# Side-chain swaps in a minibinder against a Chitinophagaceae protein

The target is a putative membrane protein from Chitinophagaceae.

Target sequence: MKHFLTIGALSLGLLLTACEKADNDEDNVSAQDRNFVAEMTLSNRTEIALSNMALNMATNDSVRQFAQQMITEHTAADAQLADIADDLDIDLPADSLNAMGTTMRTTLMGLSGRAFDSAYITGQVPAHQASLAIAQTEINAGTSGQLRTFATDMAPKIQMHLAMADSISTRFR

Starting minibinder: DSSSSDEQEALFLAIKAAVTEIAKEDPDSVSRPVLRRMIRELEDIAKNADPETREEAEELISQLRDLLQ

Co-folded model of the target and the binder:
């Protein structure tokens, strides 16, 4: 009688399902993060609204070119921030301007010519200082990685907008 | 809060720039209701401003009132 050597059974591989951390644990949303979304959204809407006025009402070519660039870049920033807020389940503020923006729009609406141009571009410098401060506060005190990265990317762009506005404003001094 | 202070400065410097151009170039470019609104806005700014800004705001208010006469 011939004996067959039986080769042992194949080892059972244990299939381990990789548990990924929930995405919300990587972006712990704080009160500061919510405040940043609200303030930066209103800042973007304000800049878009005032710059649309300037595109139609300004008489200086450099002021109109600046206004077009503000519309383009702040519209893109607003859309990106809205996408991040949606990912983080953060509500956006009501469709409005900030308080400065509401008053500034009323003031600018009554102006024309060089008075309009000068008021609009001169106000842009401290308005962008305010937006830069909003971004810096999120960079320093925020806890959401997505929002802090967004604020970090925005800060040098806001600084460039400020420098452009300051350069143009010298023509009215 | 520095962002709130910067926003107030934006309003103040915009109004100051407008008043300067109106007085220099075209006093009739601005309606009387708009002149009165700018006075109100400057009065609101002056309430909580440092002494130097308050003094400037009061001078601009005086200039705007002269345009209304």
């Amino acid at each position: 009688m011939k004996h067959f050597l039986t080769i042992g059974a194949l080892s059972l591989g244990l299939l381990l399902t990789a548990c990924e951390k929930a995405d919300n644990d990587e972006d712990n949303v704080s009160a500061q993060d919510r405040n940043f979304v609200a303030e930066m959204t209103l800042s973007n809407r304000t800049e878009i609204a005032l710059s649309n006025m300037a595109l139609n009402m300004a008489t200086n070519d450099s002021v109109r070119q600046f206004a077009q660039q503000m519309i383009t870049e702040h519209t893109a920033a607003d859309a990106q921030l809205a996408d991040i807020a949606d990912d983080l389940d953060i509500d956006l503020p009501a469709d409005s301007l900030n308080a400065m923006g509401t008053t500034m729009r009323t003031t600018l609406m009554g102006l024309s010519g060089r008075a309009f141009d000068s008021a609009y571009i001169t106000g842009q410098v401290p308005a962008h200082q305010a937006s830069l401060a909003i971004a810096q506060t999120e960079i320093n005190a925020g806890t959401s990685g997505q929002l802090r990265t967004f604020a970090t990317d925005m800060a040098p762009k806001i600084q460039m907008h400020l420098a452009m506005a300051d350069s143009i404003s010298t023509r009215f001094r | 809060d520095s962002s709130s202070s910067d926003e107030q400065e934006a309003l103040f410097l915009a109004i100051k720039a407008a008043v300067t151009e109106i007085a220099k170039e075209d006093p009739d470019s601005v309606s009387r209701p708009v002149l009165r609104r700018m006075i109100r806005e400057l009065e609101d700014i002056a309430k909580n401003a440092d002494p130097e800004t308050r003094e400037e705001a009061e001078e601009l208010i005086s200039q705007l009132r002269d345009l209304l006469q």

Structures and binding changes are computed, not measured, and reflect how a prediction model rates each variant's interface.

## Trial 1: A10T, A17E, E21A

Problem: What do A10T, A17E and E21A do together in the binder's first helix?

Solution: Computed binding drops sharply. Originally, binder Ala10 and Ala17 lie against target residues including Gly123 and Ser118, respectively, and binder Glu21 forms a salt bridge with target Arg114. Crowding or the lost charge pair could be responsible, but the variant cannot be placed reliably.

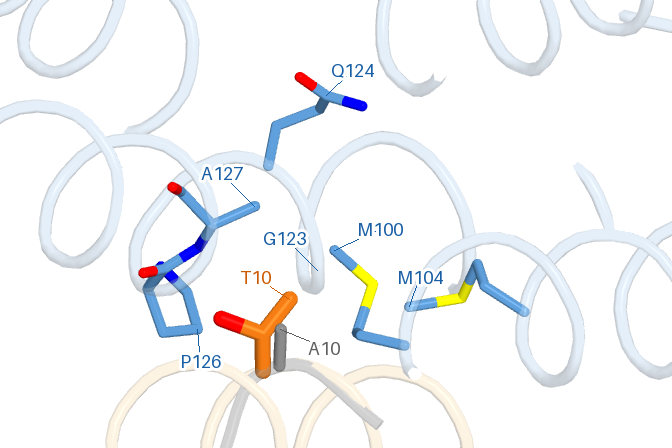
A10T overlaid on the earlier pose near target Gly123 and Pro126, with the old side chain gray, the new orange and target residues blue. Dashes in these pictures mark polar contacts in a single prediction; the text counts only contacts that most of the models share.

## Trial 2: A14L

Problem: How does A14L, midway along the first helix, fare?

Solution: It is predicted to bind much worse. Binder Ala14 touches target Met104 and Ala119. The leucine variant has no dependable pose, so contacts cannot explain the loss.

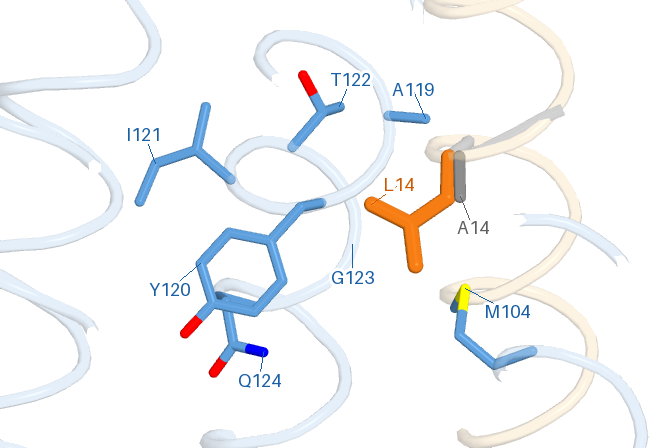
A14L overlaid on the earlier pose near target Met104 and Ala119.

## Trial 3: A14Y

Problem: What happens when A14Y puts an aromatic ring there?

Solution: The predicted loss is again large. Whether tyrosine keeps alanine's contacts is unknown, since the modelled placement is uncertain. The starting design remains the current lead.

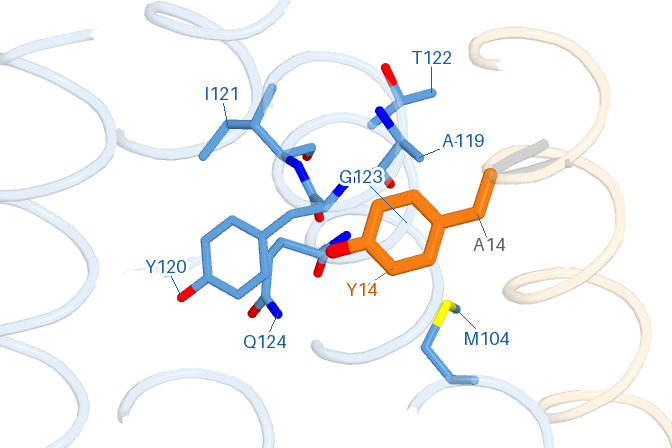
A14Y overlaid on the earlier pose near target Met104, Ala119 and Tyr120.

## Trial 4: D6L

Problem: What follows when D6L removes a charge early in the first helix?

Solution: Computed binding goes up, and this variant becomes the current lead. Like the aspartate, binder Leu6 rests on target Gln129 and Ala130. A nonpolar side chain probably suits the alanine methyl and glutamine carbons better than a carboxylate, which is costly to shield from water.

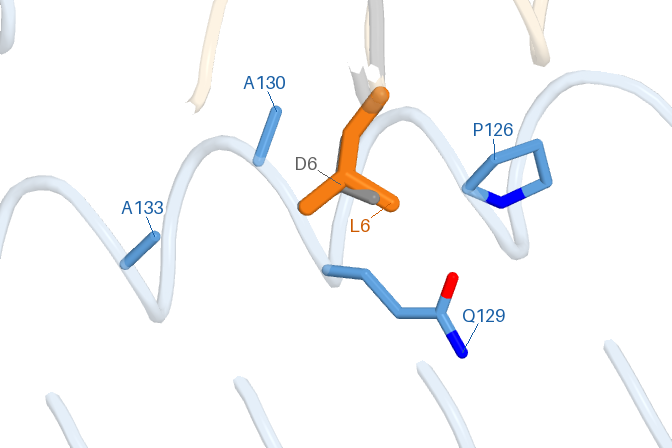
D6L beside target Gln129 and Ala130.

## Trial 5: A10Q

Problem: With D6L carried forward, what does A10Q do?

Solution: The variant is expected to be a weaker binder. Glutamine keeps alanine's contacts with target Gly123, Pro126 and Ala127 and also reaches Met104. Its long polar side chain may fit this close, mostly nonpolar patch poorly.

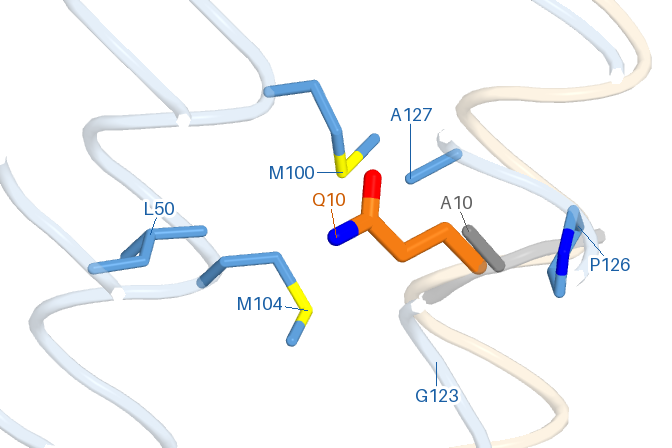
A10Q among target Met104, Gly123, Pro126 and Ala127.

## Trial 6: V34T

Problem: How does V34T, in the second helix, compare?

Solution: Predicted binding is essentially unchanged. Valine and threonine have similar shapes and both lie against target Gly110, where the added hydroxyl seems to make little difference.

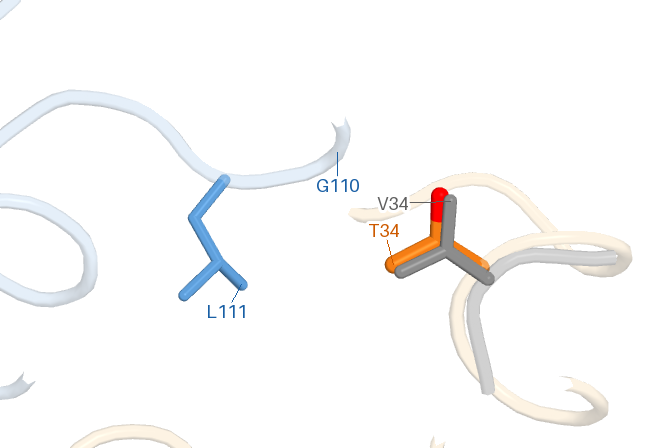
V34T beside target Gly110 and Leu111.

## Trial 7: L13E, A17G, E21A

Problem: What comes of combining L13E, A17G and E21A along the first helix?

Solution: The combination is inferior by the score. Binder Glu13 meets target Thr122 and Pro126, which leucine only grazed. Binder Gly17 trades alanine's packing for a backbone hydrogen bond to target Ser118, and E21A removes the salt bridge to target Arg114. Either loss could matter, but neither is tested alone.

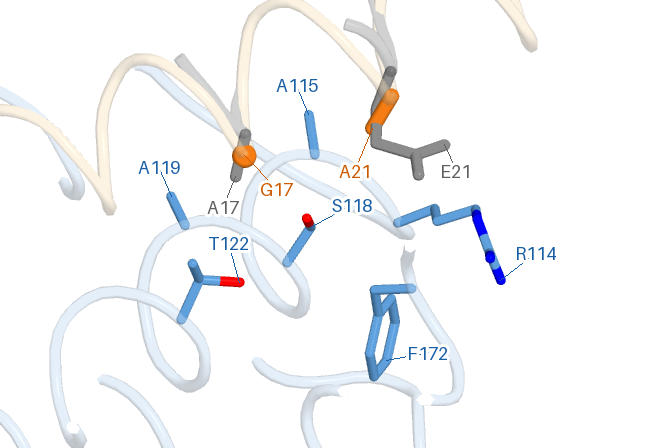
E21A and A17G near target Arg114, Ala115 and Ser118.

## Trial 8: L6M, L13M, I22Q

Problem: How do the first-helix swaps L6M, L13M and I22Q fare?

Solution: They bring a large predicted loss. Binder Met6 adds target Ala133 to leucine's contacts, and binder Met13 settles on target Thr122 and Pro126. Binder Gln22 loses isoleucine's faint contact with target Leu111 and Ala115. Isoleucine might also support the binder's own fold, though the contacts leave the cause unclear.

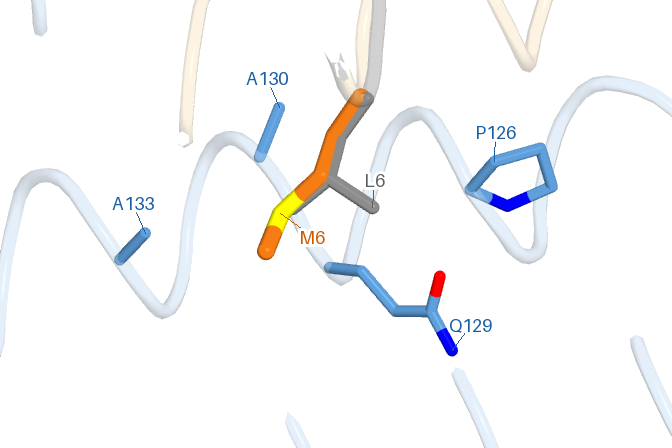
L6M beside target Gln129, Ala130 and Ala133.

## Trial 9: E9L, L13T, E41P

Problem: What if E9L and L13T accompany E41P in the second helix?

Solution: Computed binding holds about level. Binder position 9 still touches target Pro126, and binder Thr13 lies against target Thr122 and Pro126. Binder Pro41 keeps target Thr103 but loses glutamate's hydrogen bond to Thr107. Proline often strains helices, yet no net cost shows here.

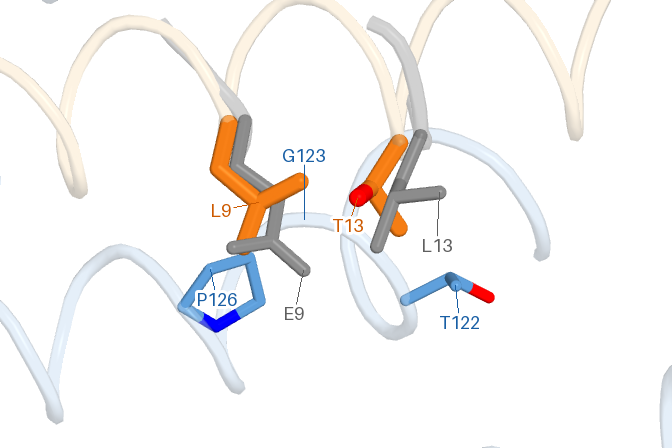
L13T and E9L near target Thr122 and Pro126.

## Trial 10: L11K

Problem: What is the effect of L11K in the first helix?

Solution: A much weaker binder is expected. Binder Leu11 nestles against target Met100, Thr103 and Met104, whereas lysine retains only the threonine. A charged tip is probably a poor partner for the two greasy methionines.

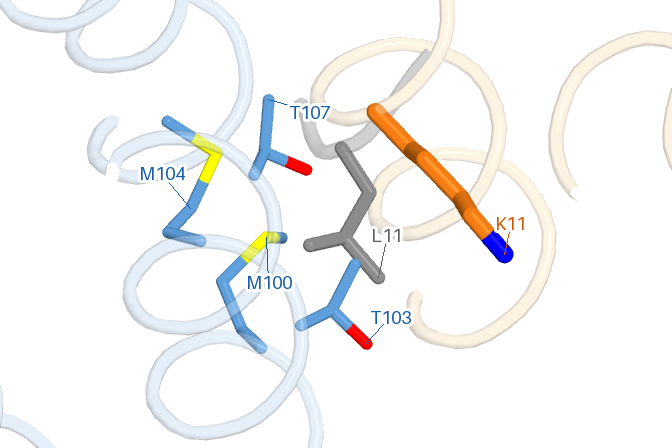
L11K near target Met100, Thr103 and Met104.

## Trial 11: L11D, V34F, E41K

Problem: How do L11D, V34F and E41K, spread over two helices, compare?

Solution: Computed binding falls steeply. Binder Asp11 hydrogen-bonds to target Thr107 but loses both methionines. Binder Phe34 additionally reaches target Leu111, and binder Lys41 hydrogen-bonds to target Thr106, Thr107 and the Thr103 backbone. The lost methionine packing echoes L11K and is a plausible cause, though the swaps are not separated.

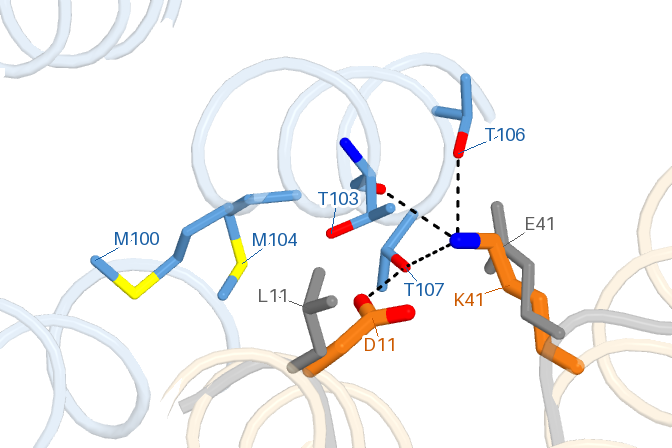
E41K and L11D near target Met100, Thr103, Thr106 and Thr107.

## Trial 12: E41T

Problem: What does E41T do on its own?

Solution: The variant roughly ties with the current lead by the score. The shorter threonine only brushes target Thr103 and loses the hydrogen bond to target Thr107. That bond appears dispensable, consistent with trial 9.

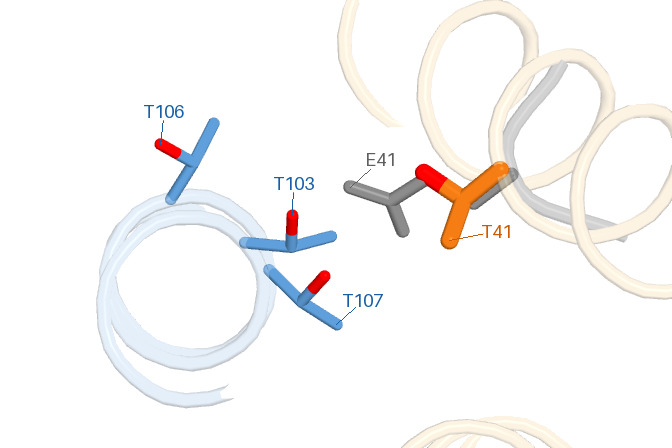
E41T near target Thr103 and Thr107.

## Trial 13: L11Y

Problem: How does the aromatic swap L11Y fare?

Solution: It is predicted to bind far worse. Tyrosine keeps leucine's partners and hydrogen-bonds to target Thr107, while binder Glu41 loses its bond there. These contacts do not explain the drop; perhaps a rigid ring with a polar tip fits the methionine patch less comfortably.

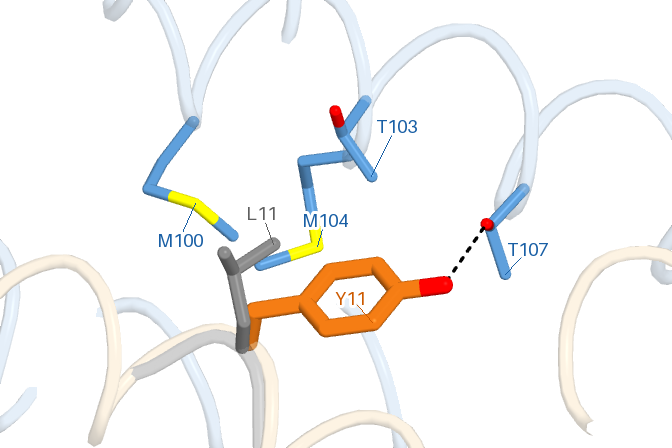
L11Y among target Met100, Thr103, Met104 and Thr107.

## Trial 14: L6V, E7Q, E9Q

Problem: What results from L6V, E7Q and E9Q near the binder's N-terminus?

Solution: Computed binding goes down. Binder Val6 keeps leucine's partners and adds target Pro126, and both glutamines keep the glutamates' contacts. Binder Ser3, however, leaves target Ala130 and Ile134. The helix end may sit less well, but no single swap can be blamed.

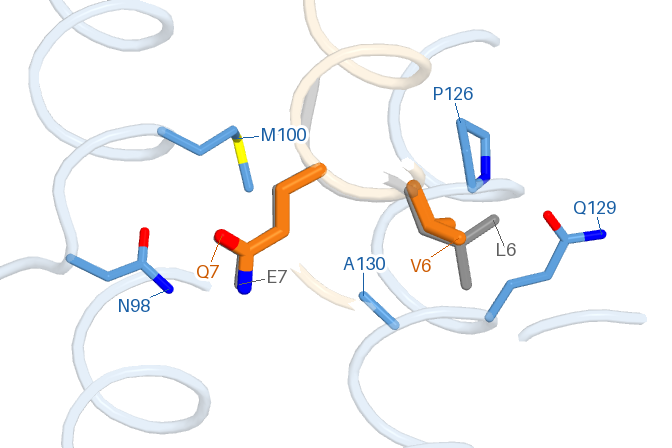
L6V and E7Q near target Met100, Gln129 and Ala130.

## Trial 15: L6F

Problem: What changes when L6F enlarges position 6?

Solution: Predicted binding stays about the same, so leucine is kept. Phenylalanine covers target Gln129 and Ala130 and extends to Ala133. The site seems to accept a larger nonpolar group without rewarding it.

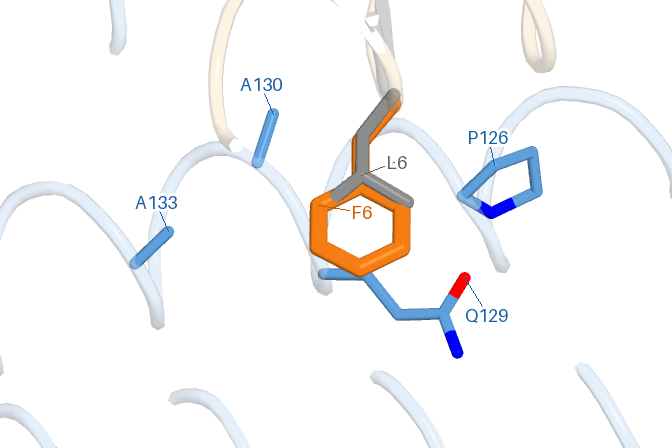
L6F beside target Gln129, Ala130 and Ala133.

## Trial 16: S3V, A14L, D28I

Problem: What do S3V and A14L in the first helix do alongside the loop swap D28I?

Solution: They give a predicted gain, and all three join D6L in the current lead. Binder position 3 shifts from target Ala130 to Ala133 while keeping Ile134. Binder Leu14 retains target Met104 and Ala119 and adds Thr107 and Leu108. Binder position 28 makes no lasting target contact before or after.

Added nonpolar packing may help, but no swap earns individual credit. A14L alone brings a large predicted loss in the starting design, so its effect appears to depend on the surrounding sequence.

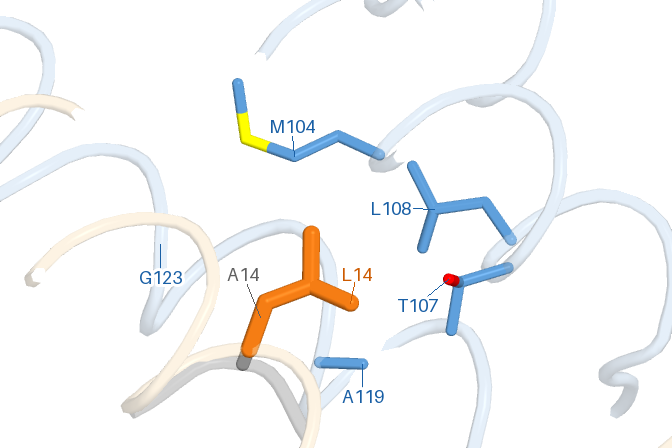
A14L among target Met104, Thr107, Leu108 and Ala119.

## Trial 17: L13E

Problem: How does L13E affect this new lead?

Solution: Computed binding hardly moves, and the swap is not kept. Glutamate touches target Pro126 as leucine does, possibly through its carbon stem, with the charge left in water.

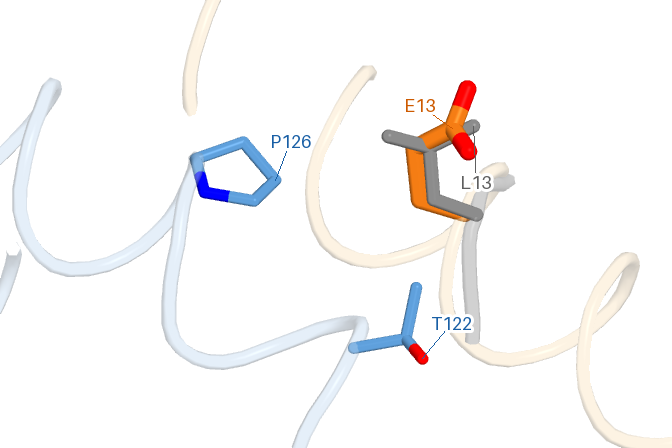
L13E beside target Thr122 and Pro126.

## What this target wants from a binder

The best design overall comes from trial 16. It carries S3V, D6L, A14L and D28I and is predicted to bind better than the start.

Final sequence: DSVSSLEQEALFLLIKAAVTEIAKEDPISVSRPVLRRMIRELEDIAKNADPETREEAEELISQLRDLLQ

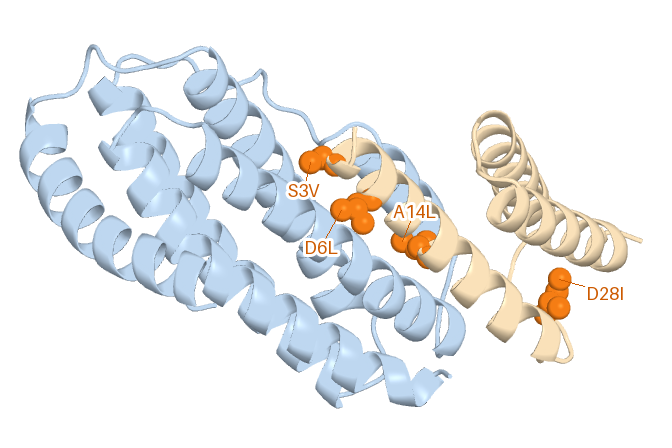
The final complex, with the target pale blue, the binder pale orange and side chains changed from the start as orange spheres.

The predictions favor a largely nonpolar face on the binder's first helix. Binder Leu11, against target Met100 and Met104, is preferred over lysine and tyrosine, and the aspartate-containing variant also fares badly. At binder position 6, facing target Gln129 and Ala130, leucine beats aspartate and phenylalanine does about as well as leucine. At binder position 10, small alanine is favored over glutamine. Binder Val3, Leu14 and Ile28 are supported only as a set alongside Leu6, so enlarging position 14 alone is risky.

Combined swaps suggest, less firmly, keeping binder Ala17, Ile22 and Glu21, the last paired with target Arg114. Binder positions 13, 34 and 41 tolerate the single swaps tried. Extra contacts alone do not ensure a predicted gain, and variants that give up the methionine packing fare poorly even when they add hydrogen bonds.